The target is a bacterial antibiotic biosynthesis monooxygenase.

Target sequence: MHTAFIRIKVRTDSAESVAAAMRALVAPTLAEQGCHVYSFYRDLDDPSLFLCFEQWASRADLDTHGSTAHVQAFLRAFGPVIERWESNHATTLTNEYDSCNEP

Starting nanobody, numbered sequentially along the chain: EVQLVESGGGLVQPGGSLRLSCAASGFTFYDYFMYWVRQAPGKGLEWVSEIHPFGGYAKYADSVEGRFTISRDNAKNTLYLQMNSLRPEDTAVYYCAKSKFSSGGNVDYLDSRGQGTLVTVSS

Backbone model:
């Protein structure tokens, strides 16, 4: 299981068009091999700040996602209006009562 | 440890072309924005270009837009800069650099950079 948290800040005048495009990414991404979670969120205080939470069966599935036509089309269309893009890749913090769950 | 090794610099005539490479190791290349920055003789560090971790969009300084193309090969952990229509004012040491953030052209956000490769454009 590979987890990613994404924070994307866009130009304020582009926020609504970006939000619509992000909604359109959800269905095709959920249909991809290995996608378990793919959801977007809008910050409660800054309407031009978006968050994404993703979970993939493997890192390789996430890498393939980055190369898909729908992701590349989004980046081509909206890359110019992105002011900040922060990507954090994570593993689950293990509970010590769940010992021996690691491969 | 992080290593960024630039290559491909040299002497070229105005109007010529050159392709720079940056070999990366010691970090997960696919997780980072990659950058080209340059330093001309007697000048400060200038941001040249930035590319998203997935390669889907890139940004350029106004002075190079339309002439330079940044690209990356994530399978080879390599960053490239194709420089066309070179001018004497492009003469500089070129560095590749990385960050987890899109800098928006601000060189102060860069995590690290290589040792550089010299490009000289001379008639």
């Amino acid at each position: 299981m590979h987890t990613a948290f994404i924070r994307i800040k866009v130009r304020t005048d582009s926020a609504e068009s970006v939000a619509a495009a992000m909604r359109a990414l959800v269905a095709p991404t959920l249909a991809e091999q290995g996608c378990h979670v793919y959801s977007f969120y809008r910050d409660l205080d800054d309407p031009s700040l978006f968050l994404c939470f993703e979970q993939w069966a493997s890192r390789a599935d996430l890498d393939t996602h980055g190369s898909t036509a729908h992701v590349q089309a989004f980046l081509r269309a909206f890359g110019p209006v992105i002011e900040r893009w922060e990507s954090n890749h994570a593993t689950t913090l293990t509970n010590e009562y769940d010992s021996c769950n690691e491969p | 440890e992080v290593q960024l090794v630039e290559s491909g610099g040299g002497l070229v005539q105005p109007g010529g072309s050159l392709r720079l490479s940056c070999a990366a190791s010691g970090f997960t290349f696919y997780d980072y924005f990659m950058y080209w920055v340059r330093q001309a003789p007697g000048k400060g560090l200038e941001w040249v270009s930035e590319i998203h971790p997935f390669g889907g969009y890139a940004k350029y300084a106004d002075s190079v837009e339309g002439r330079f193309t940044i690209s990356r090969d994530n399978a080879k952990n390599t960053l490239y800069l194709q420089m066309n229509s070179l001018r004497p004012e492009d003469t500089a040491v070129y560095y590749c650099a990385k960050s987890k953030f899109s800098s928006g052209g601000n060189v102060d956000y860069l995590d690290s950079r290589g040792q550089g490769t010299l490009v000289t454009v001379s008639s």

All structures here are computed rather than measured, so every effect on binding is a prediction.

The first step makes two swaps in the binder's CDR2 loop, Phe54→Gln and Gly55→Asn. Phe54 rests against target Gly66 and Leu75 and hydrogen bonds through its backbone to target Gln72, which Gly55 only grazes. The pair is strongly disfavored by the calculation. The variant cannot be placed reliably on the target, perhaps because a polar amide is a poor substitute for a ring on this nonpolar patch, though either swap could be responsible. The starting design remains the parent, the sequence on which the next step builds.

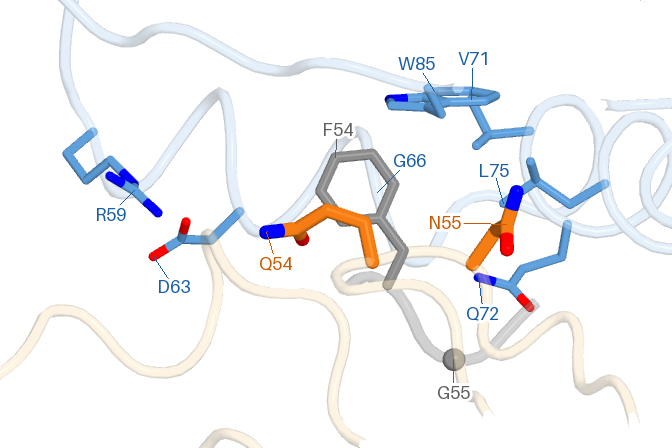
Phe54→Gln and Gly55→Asn are laid onto the parent's pose near target Gly66, Gln72 and Leu75, with old side chains gray, new ones orange and target residues blue. Throughout, dashed lines are the polar contacts of just the one model drawn; the text counts only contacts that most of the models share.

In CDR1, Tyr30→Ser replaces a ring that lies against target Asp63 and hydrogen bonds to its backbone. Predicted affinity rises, and the variant becomes the parent. Ser30 hydrogen bonds to target Arg59 and Asp63, while binder Lys100 gains a backbone-to-backbone hydrogen bond with target Ser87. A small hydroxyl probably fits these charged neighbors better than a bulky ring and may let the whole binder settle differently.

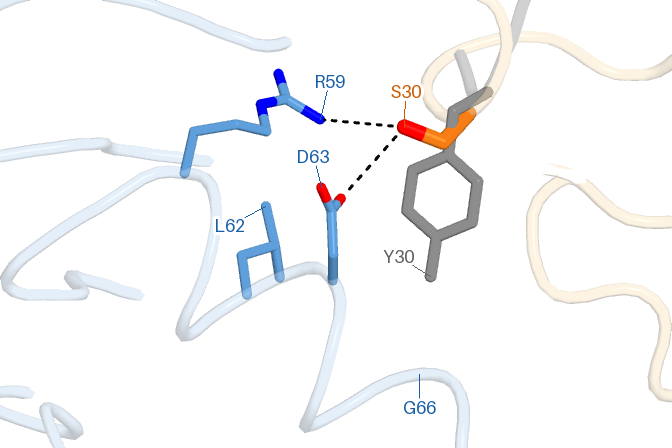
Tyr30→Ser is shown beside target Arg59 and Asp63.

The next step combines Phe33→His in CDR1 with Lys100→Tyr in CDR3. Phe33 leans on target Trp85, and Lys100 makes the backbone bond to target Ser87. The predicted effect is negative, so neither swap is kept. His33 still meets Trp85, but Tyr100 only skims target residues 85 to 87, without the bond. That loss or the more polar ring against the tryptophan could account for the result.

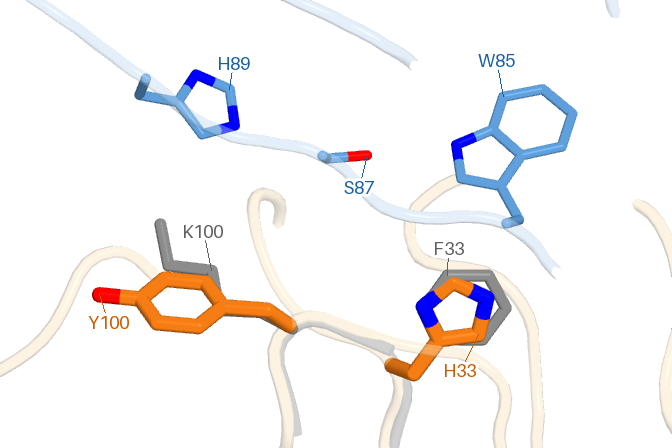
Phe33→His and Lys100→Tyr appear with target Trp85, Ser87 and His89.

Lys100→Tyr is then paired with Phe101→Tyr. In the parent, Lys100 bonds to the backbone of target Ser87, and Phe101 lies across target Arg84 and Glu86. This combination is predicted to be deleterious and is dropped. Tyr100 retains the backbone bond this time, while Tyr101 contacts Glu86 but no longer Arg84. Preserving the bond is evidently not enough, although the cost cannot be assigned to either tyrosine alone.

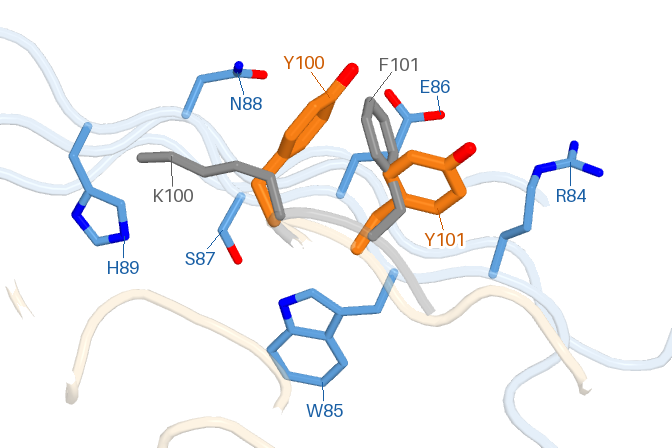
Lys100→Tyr and Phe101→Tyr lie along the target strand from Arg84 to His89.

Ser30→His puts a ring in place of the hydroxyl that bonds to target Arg59 and Asp63. Predicted affinity falls, and serine stays. His30 bonds to both partners and adds packing against Asp63, yet the backbone bond between binder Lys100 and target Ser87 disappears. That bond is also absent with Tyr30, which suggests that a ring here shifts the binder at the expense of a contact in another loop.

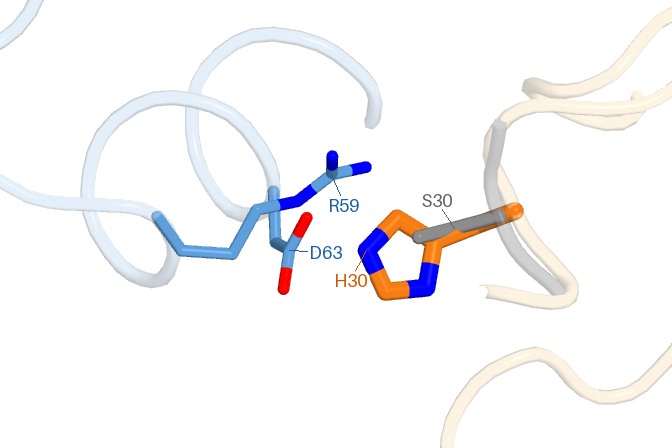
Ser30→His is drawn with target Arg59 and Asp63.

Two loops change together in Ser30→Asp and Gly55→Tyr. Ser30 bonds to target Arg59 and Asp63, and Gly55 brushes target Gln72. The step is predicted to be very harmful, and the parent stands. No dependable model of the complex emerges. Aspartate might be repelled by Asp63, or tyrosine might not fit where glycine sits, but the two effects cannot be separated.

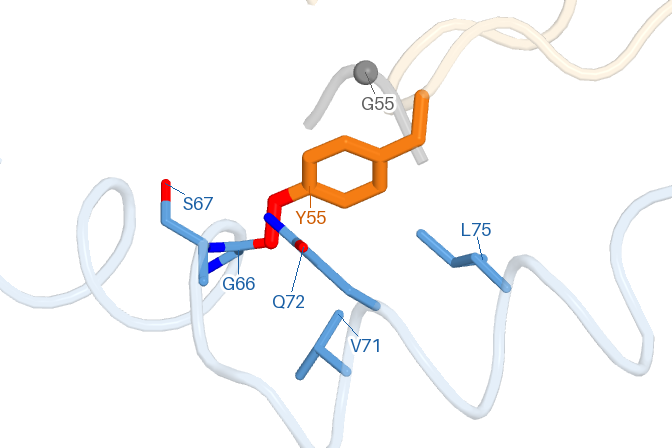
Gly55→Tyr, one of the two swaps, is shown near target Val71, Gln72 and Leu75.

His52→Thr shortens a CDR2 side chain that touches both Leu75, on a target helix, and Trp85, on a target strand. Predicted affinity falls sharply, so histidine is retained. The binder's placement becomes uncertain, leaving no new contacts to examine. Because this is a single swap, the effect belongs to position 52, where a short, branched threonine probably cannot span the two target residues as the flat ring does.

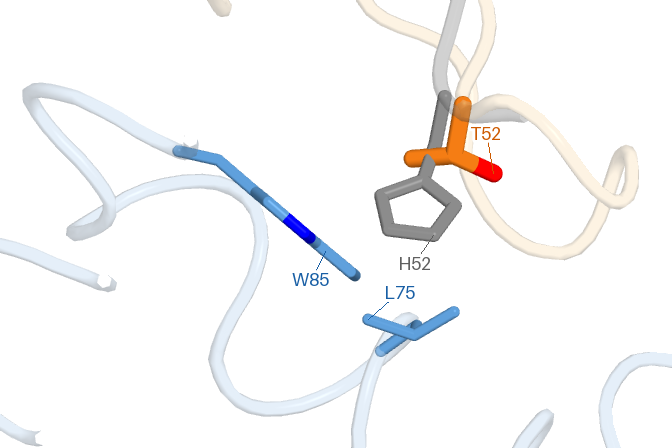
His52→Thr is seen with target Leu75 and Trp85.

The following step joins Asp31→Gln to Phe54→Gln. Asp31 forms a salt bridge with target Arg59 and sits against target His89. Phe54 covers target Gly66, Val71 and Leu75, with its backbone bonded to Gln72. The calculation strongly disfavors the pair, which is discarded. It yields no trustworthy binding geometry, plausibly because a charge pair and a nonpolar contact are removed at once, although the share owed to Asp31 is unknown.

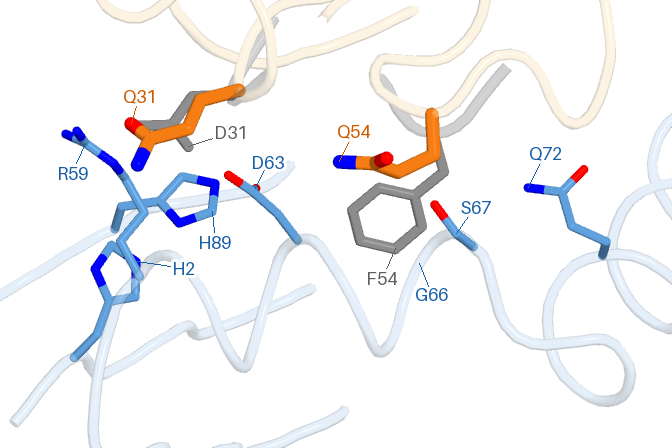
Asp31→Gln and Phe54→Gln appear with target Arg59, Gly66, Gln72 and His89.

Phe54→Ser changes only the ring that covers target Gly66, Val71 and Leu75. The predicted effect is strongly negative, and the parent is unchanged. Again the binder finds no well-defined position. This step isolates position 54: serine could still offer a backbone hydrogen bond to target Gln72, so the likely loss is the large hydrophobic surface. The same reasoning fits both variants carrying Gln54.

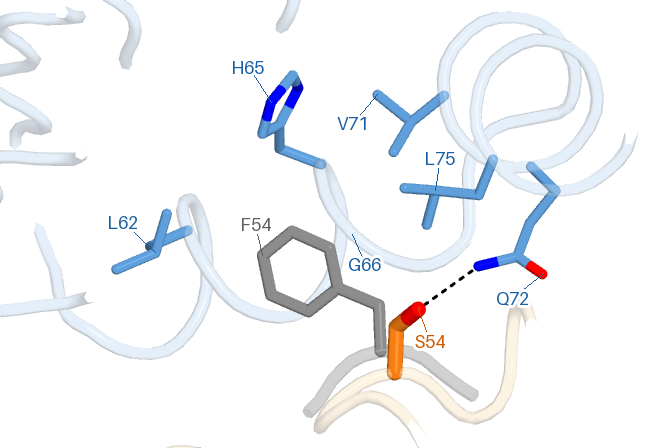
Phe54→Ser is shown among target His65, Gly66, Val71, Gln72 and Leu75.

In CDR3, Phe101→Arg exchanges the ring lying on target Arg84 and Glu86 for a long, positively charged side chain. The swap is predicted to be beneficial and joins Ser30 in the parent. Arg101 rests against Glu86 and gives up the Arg84 contact. No salt bridge is modeled, but a general attraction to the acidic glutamate is a reasonable explanation.

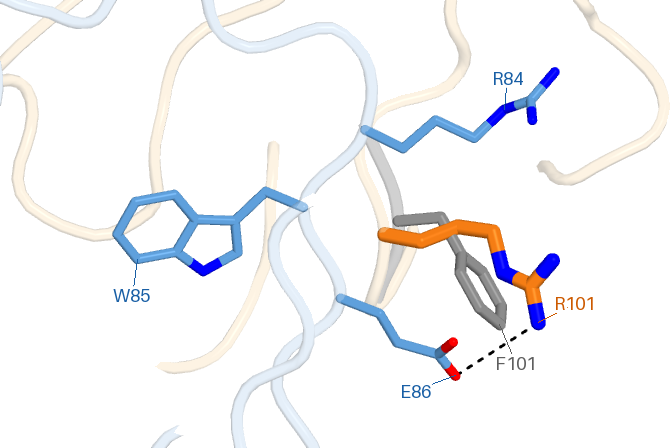
Phe101→Arg is drawn beside target Arg84, Trp85 and Glu86.

One position along, Ser102→Arg alters a residue that hydrogen bonds to the backbone of target Trp85 through both its own backbone and its hydroxyl. Predicted affinity falls steeply, and the swap is rejected. Arg102 makes only glancing contact with target Arg84 and Trp85. In CDR2, binder Tyr57 moves off target Leu75 and Ile82 and onto Pro80, and binder Lys59 loses its bond to the Ile82 backbone. Arginine's bulk, perhaps with repulsion from Arg84, seems to displace the binder well beyond the swapped site.

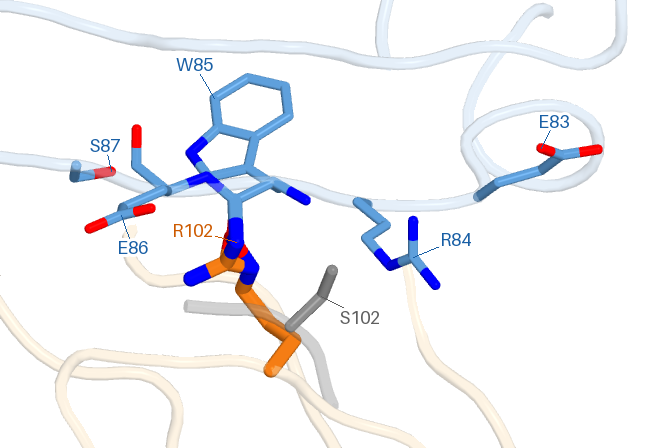
Ser102→Arg appears alongside the target strand from Glu83 to Ser87.

Lys100→Ser trims the residue whose backbone pairs with that of target Ser87. The change is predicted to be harmful, so lysine remains. Ser100 has no persistent contact with the target. Although serine has the same backbone groups, the lysine side chain may help hold the loop where those groups can reach their partner.

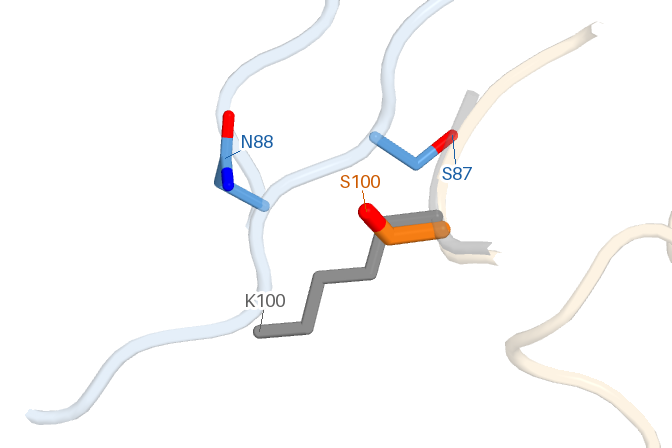
Lys100→Ser is shown with target Ser87 and Asn88.

Ser30→Arg returns to CDR1, where the serine touches target Arg59 and Asp63 only lightly in the model of the current parent. The swap is predicted to be highly deleterious and is not kept. Arg30 presses against both residues and forms a salt bridge with Asp63, but it also brings its positive charge close to Arg59. Repulsion and crowding probably outweigh the new bridge, in keeping with the preference for serine over tyrosine and histidine.

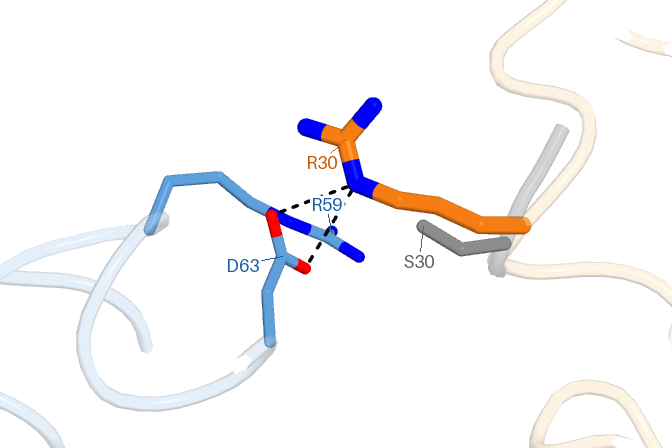
Ser30→Arg is seen next to target Arg59 and Asp63.

With Arg101→Tyr, an uncharged ring replaces the arginine resting on target Glu86. The calculation disfavors it, and the parent keeps arginine. Tyr101 rests on Glu86 as well, so the contacts alone do not explain the difference. Loss of positive charge near the glutamate may contribute.

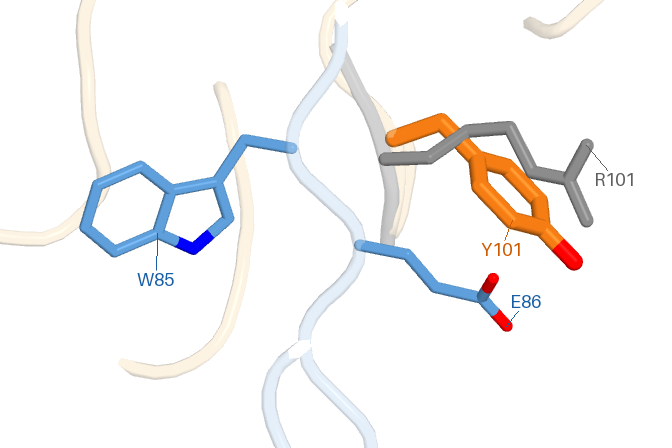
Arg101→Tyr is drawn with target Trp85 and Glu86.

The next step couples Thr28→Gln in CDR1 with Gly104→Pro in CDR3. Thr28 lies against target Arg59, whereas Gly104 has no lasting contact with the target. Together the swaps are predicted to be helpful, and both enter the parent. Gln28 stays against Arg59, Pro104 just reaches target Glu83, and binder Ser102 loses its side-chain bond to the backbone of target Trp85. These contacts offer no clear reason for the gain. Proline may stiffen the loop in a useful shape, but neither swap can be credited separately.

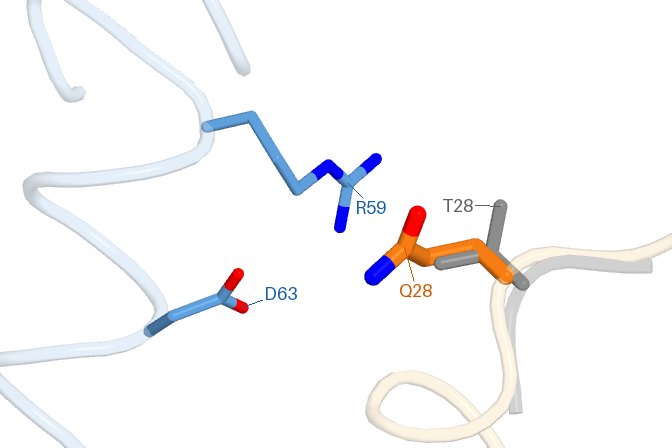
Thr28→Gln, one of the two swaps, is shown near target Arg59 and Asp63.

Arg101→Ser removes both length and charge from the side chain lying on target Glu86. The predicted effect is negative, and the swap is set aside. Ser101 scarcely reaches target Trp85 and Glu86, and binder Lys100 loses a hydrogen bond that it makes to target Asn88 in this parent. A larger residue at 101 probably both covers the strand and steadies its neighbor.

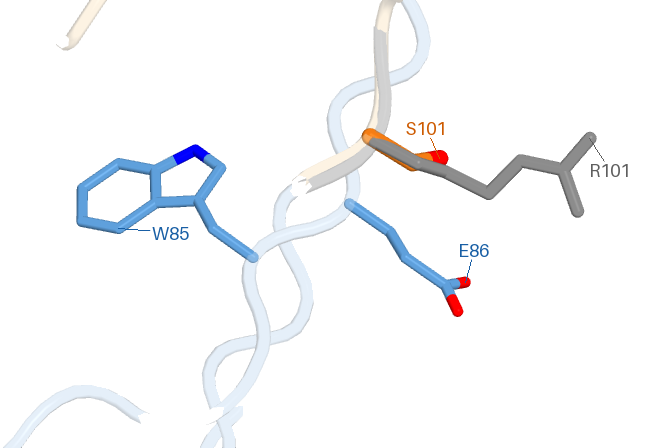
Arg101→Ser appears beside target Trp85 and Glu86.

Arg101→Tyr is now made in the parent carrying Gln28 and Pro104, where arginine still contacts target Glu86. Here the swap is predicted to be about neutral, and the parent is retained. Tyr101 keeps the Glu86 contact, while binder Asp31 loses a hydrogen bond to target His89. The contacts do not show why the same swap fares differently in two parents. Any advantage from positive charge at 101 appears to depend on the surrounding sequence.

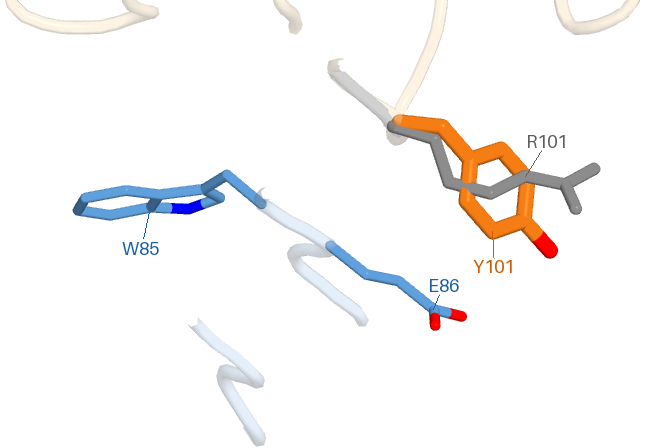
Arg101→Tyr is shown in this parent with target Trp85 and Glu86.

Gly55→Gln and Gly56→Asp add side chains to adjacent CDR2 positions. Both glycines lightly touch target Gln72, and Gly56 also skirts target Leu75 and Arg76. Predicted affinity falls greatly, and neither swap is adopted. The modeled complex is too uncertain to interpret. The loop may need glycine's flexibility or small size so close to the helix, though Gly55 and Gly56 are never changed singly.

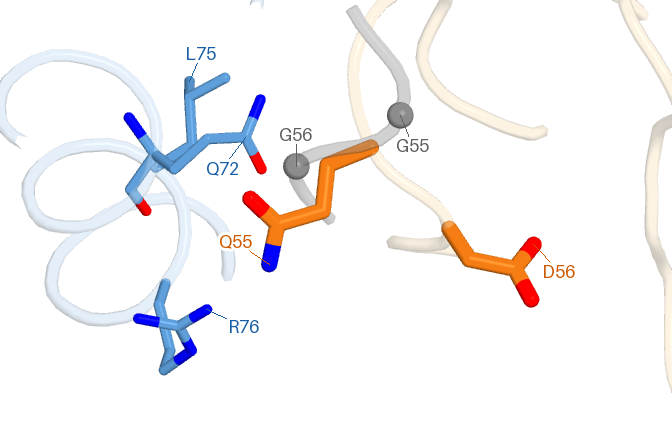
Gly55→Gln and Gly56→Asp are drawn near target Gln72, Leu75 and Arg76.

The best design of the series carries Tyr30→Ser, Phe101→Arg, Thr28→Gln and Gly104→Pro. The calculation strongly favors it over the start and models its interface with confidence.

Final sequence: EVQLVESGGGLVQPGGSLRLSCAASGFQFSDYFMYWVRQAPGKGLEWVSEIHPFGGYAKYADSVEGRFTISRDNAKNTLYLQMNSLRPEDTAVYYCAKSKRSSPGNVDYLDSRGQGTLVTVSS

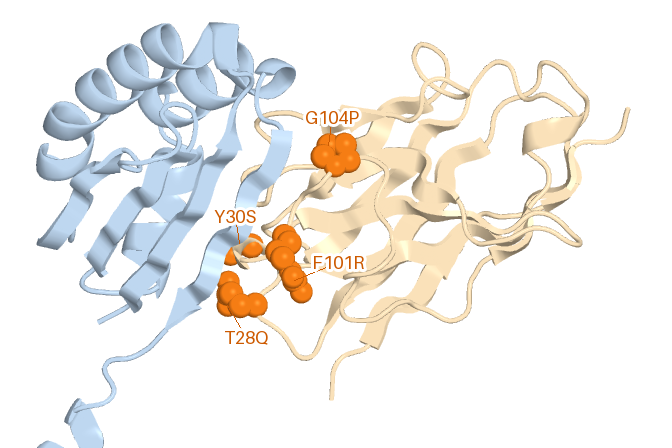
The whole final complex is shown with the target pale blue, the binder pale orange and the side chains that differ from the start as orange spheres.

Against this target, the predictions favor a core of rings: binder Phe54 on target His65, Gly66, Val71 and Leu75, and binder His52 across target Leu75 and Trp85. Single swaps support both. Binder Phe33 on target Trp85 and Tyr57 on target Leu75, Gly79 and Ile82 extend this surface, and binder Lys59 bonds to the target backbone nearby, though none of these three is tested alone.

Along the target strand, the predictions favor binder Lys100 and a small Ser102, whose backbones pair with target Ser87 and Trp85, respectively. Between them, a large side chain should face target Glu86, with arginine preferred and tyrosine comparable in one parent. Near target Arg59 and Asp63, the favored binder has a small, polar Ser30 beside an acidic Asp31 that forms the salt bridge to Arg59. Its Gln28 and Pro104 are supported only as a pair.

The calculations argue against small polar replacements at binder positions 52 and 54, bulky residues at 30, serine at 100 or 101, and arginine at 30 or 102, where target arginines lie close by. Glycines 55 and 56 are best left in place, since every variant that alters them, always within a double swap, is predicted to bind far more weakly.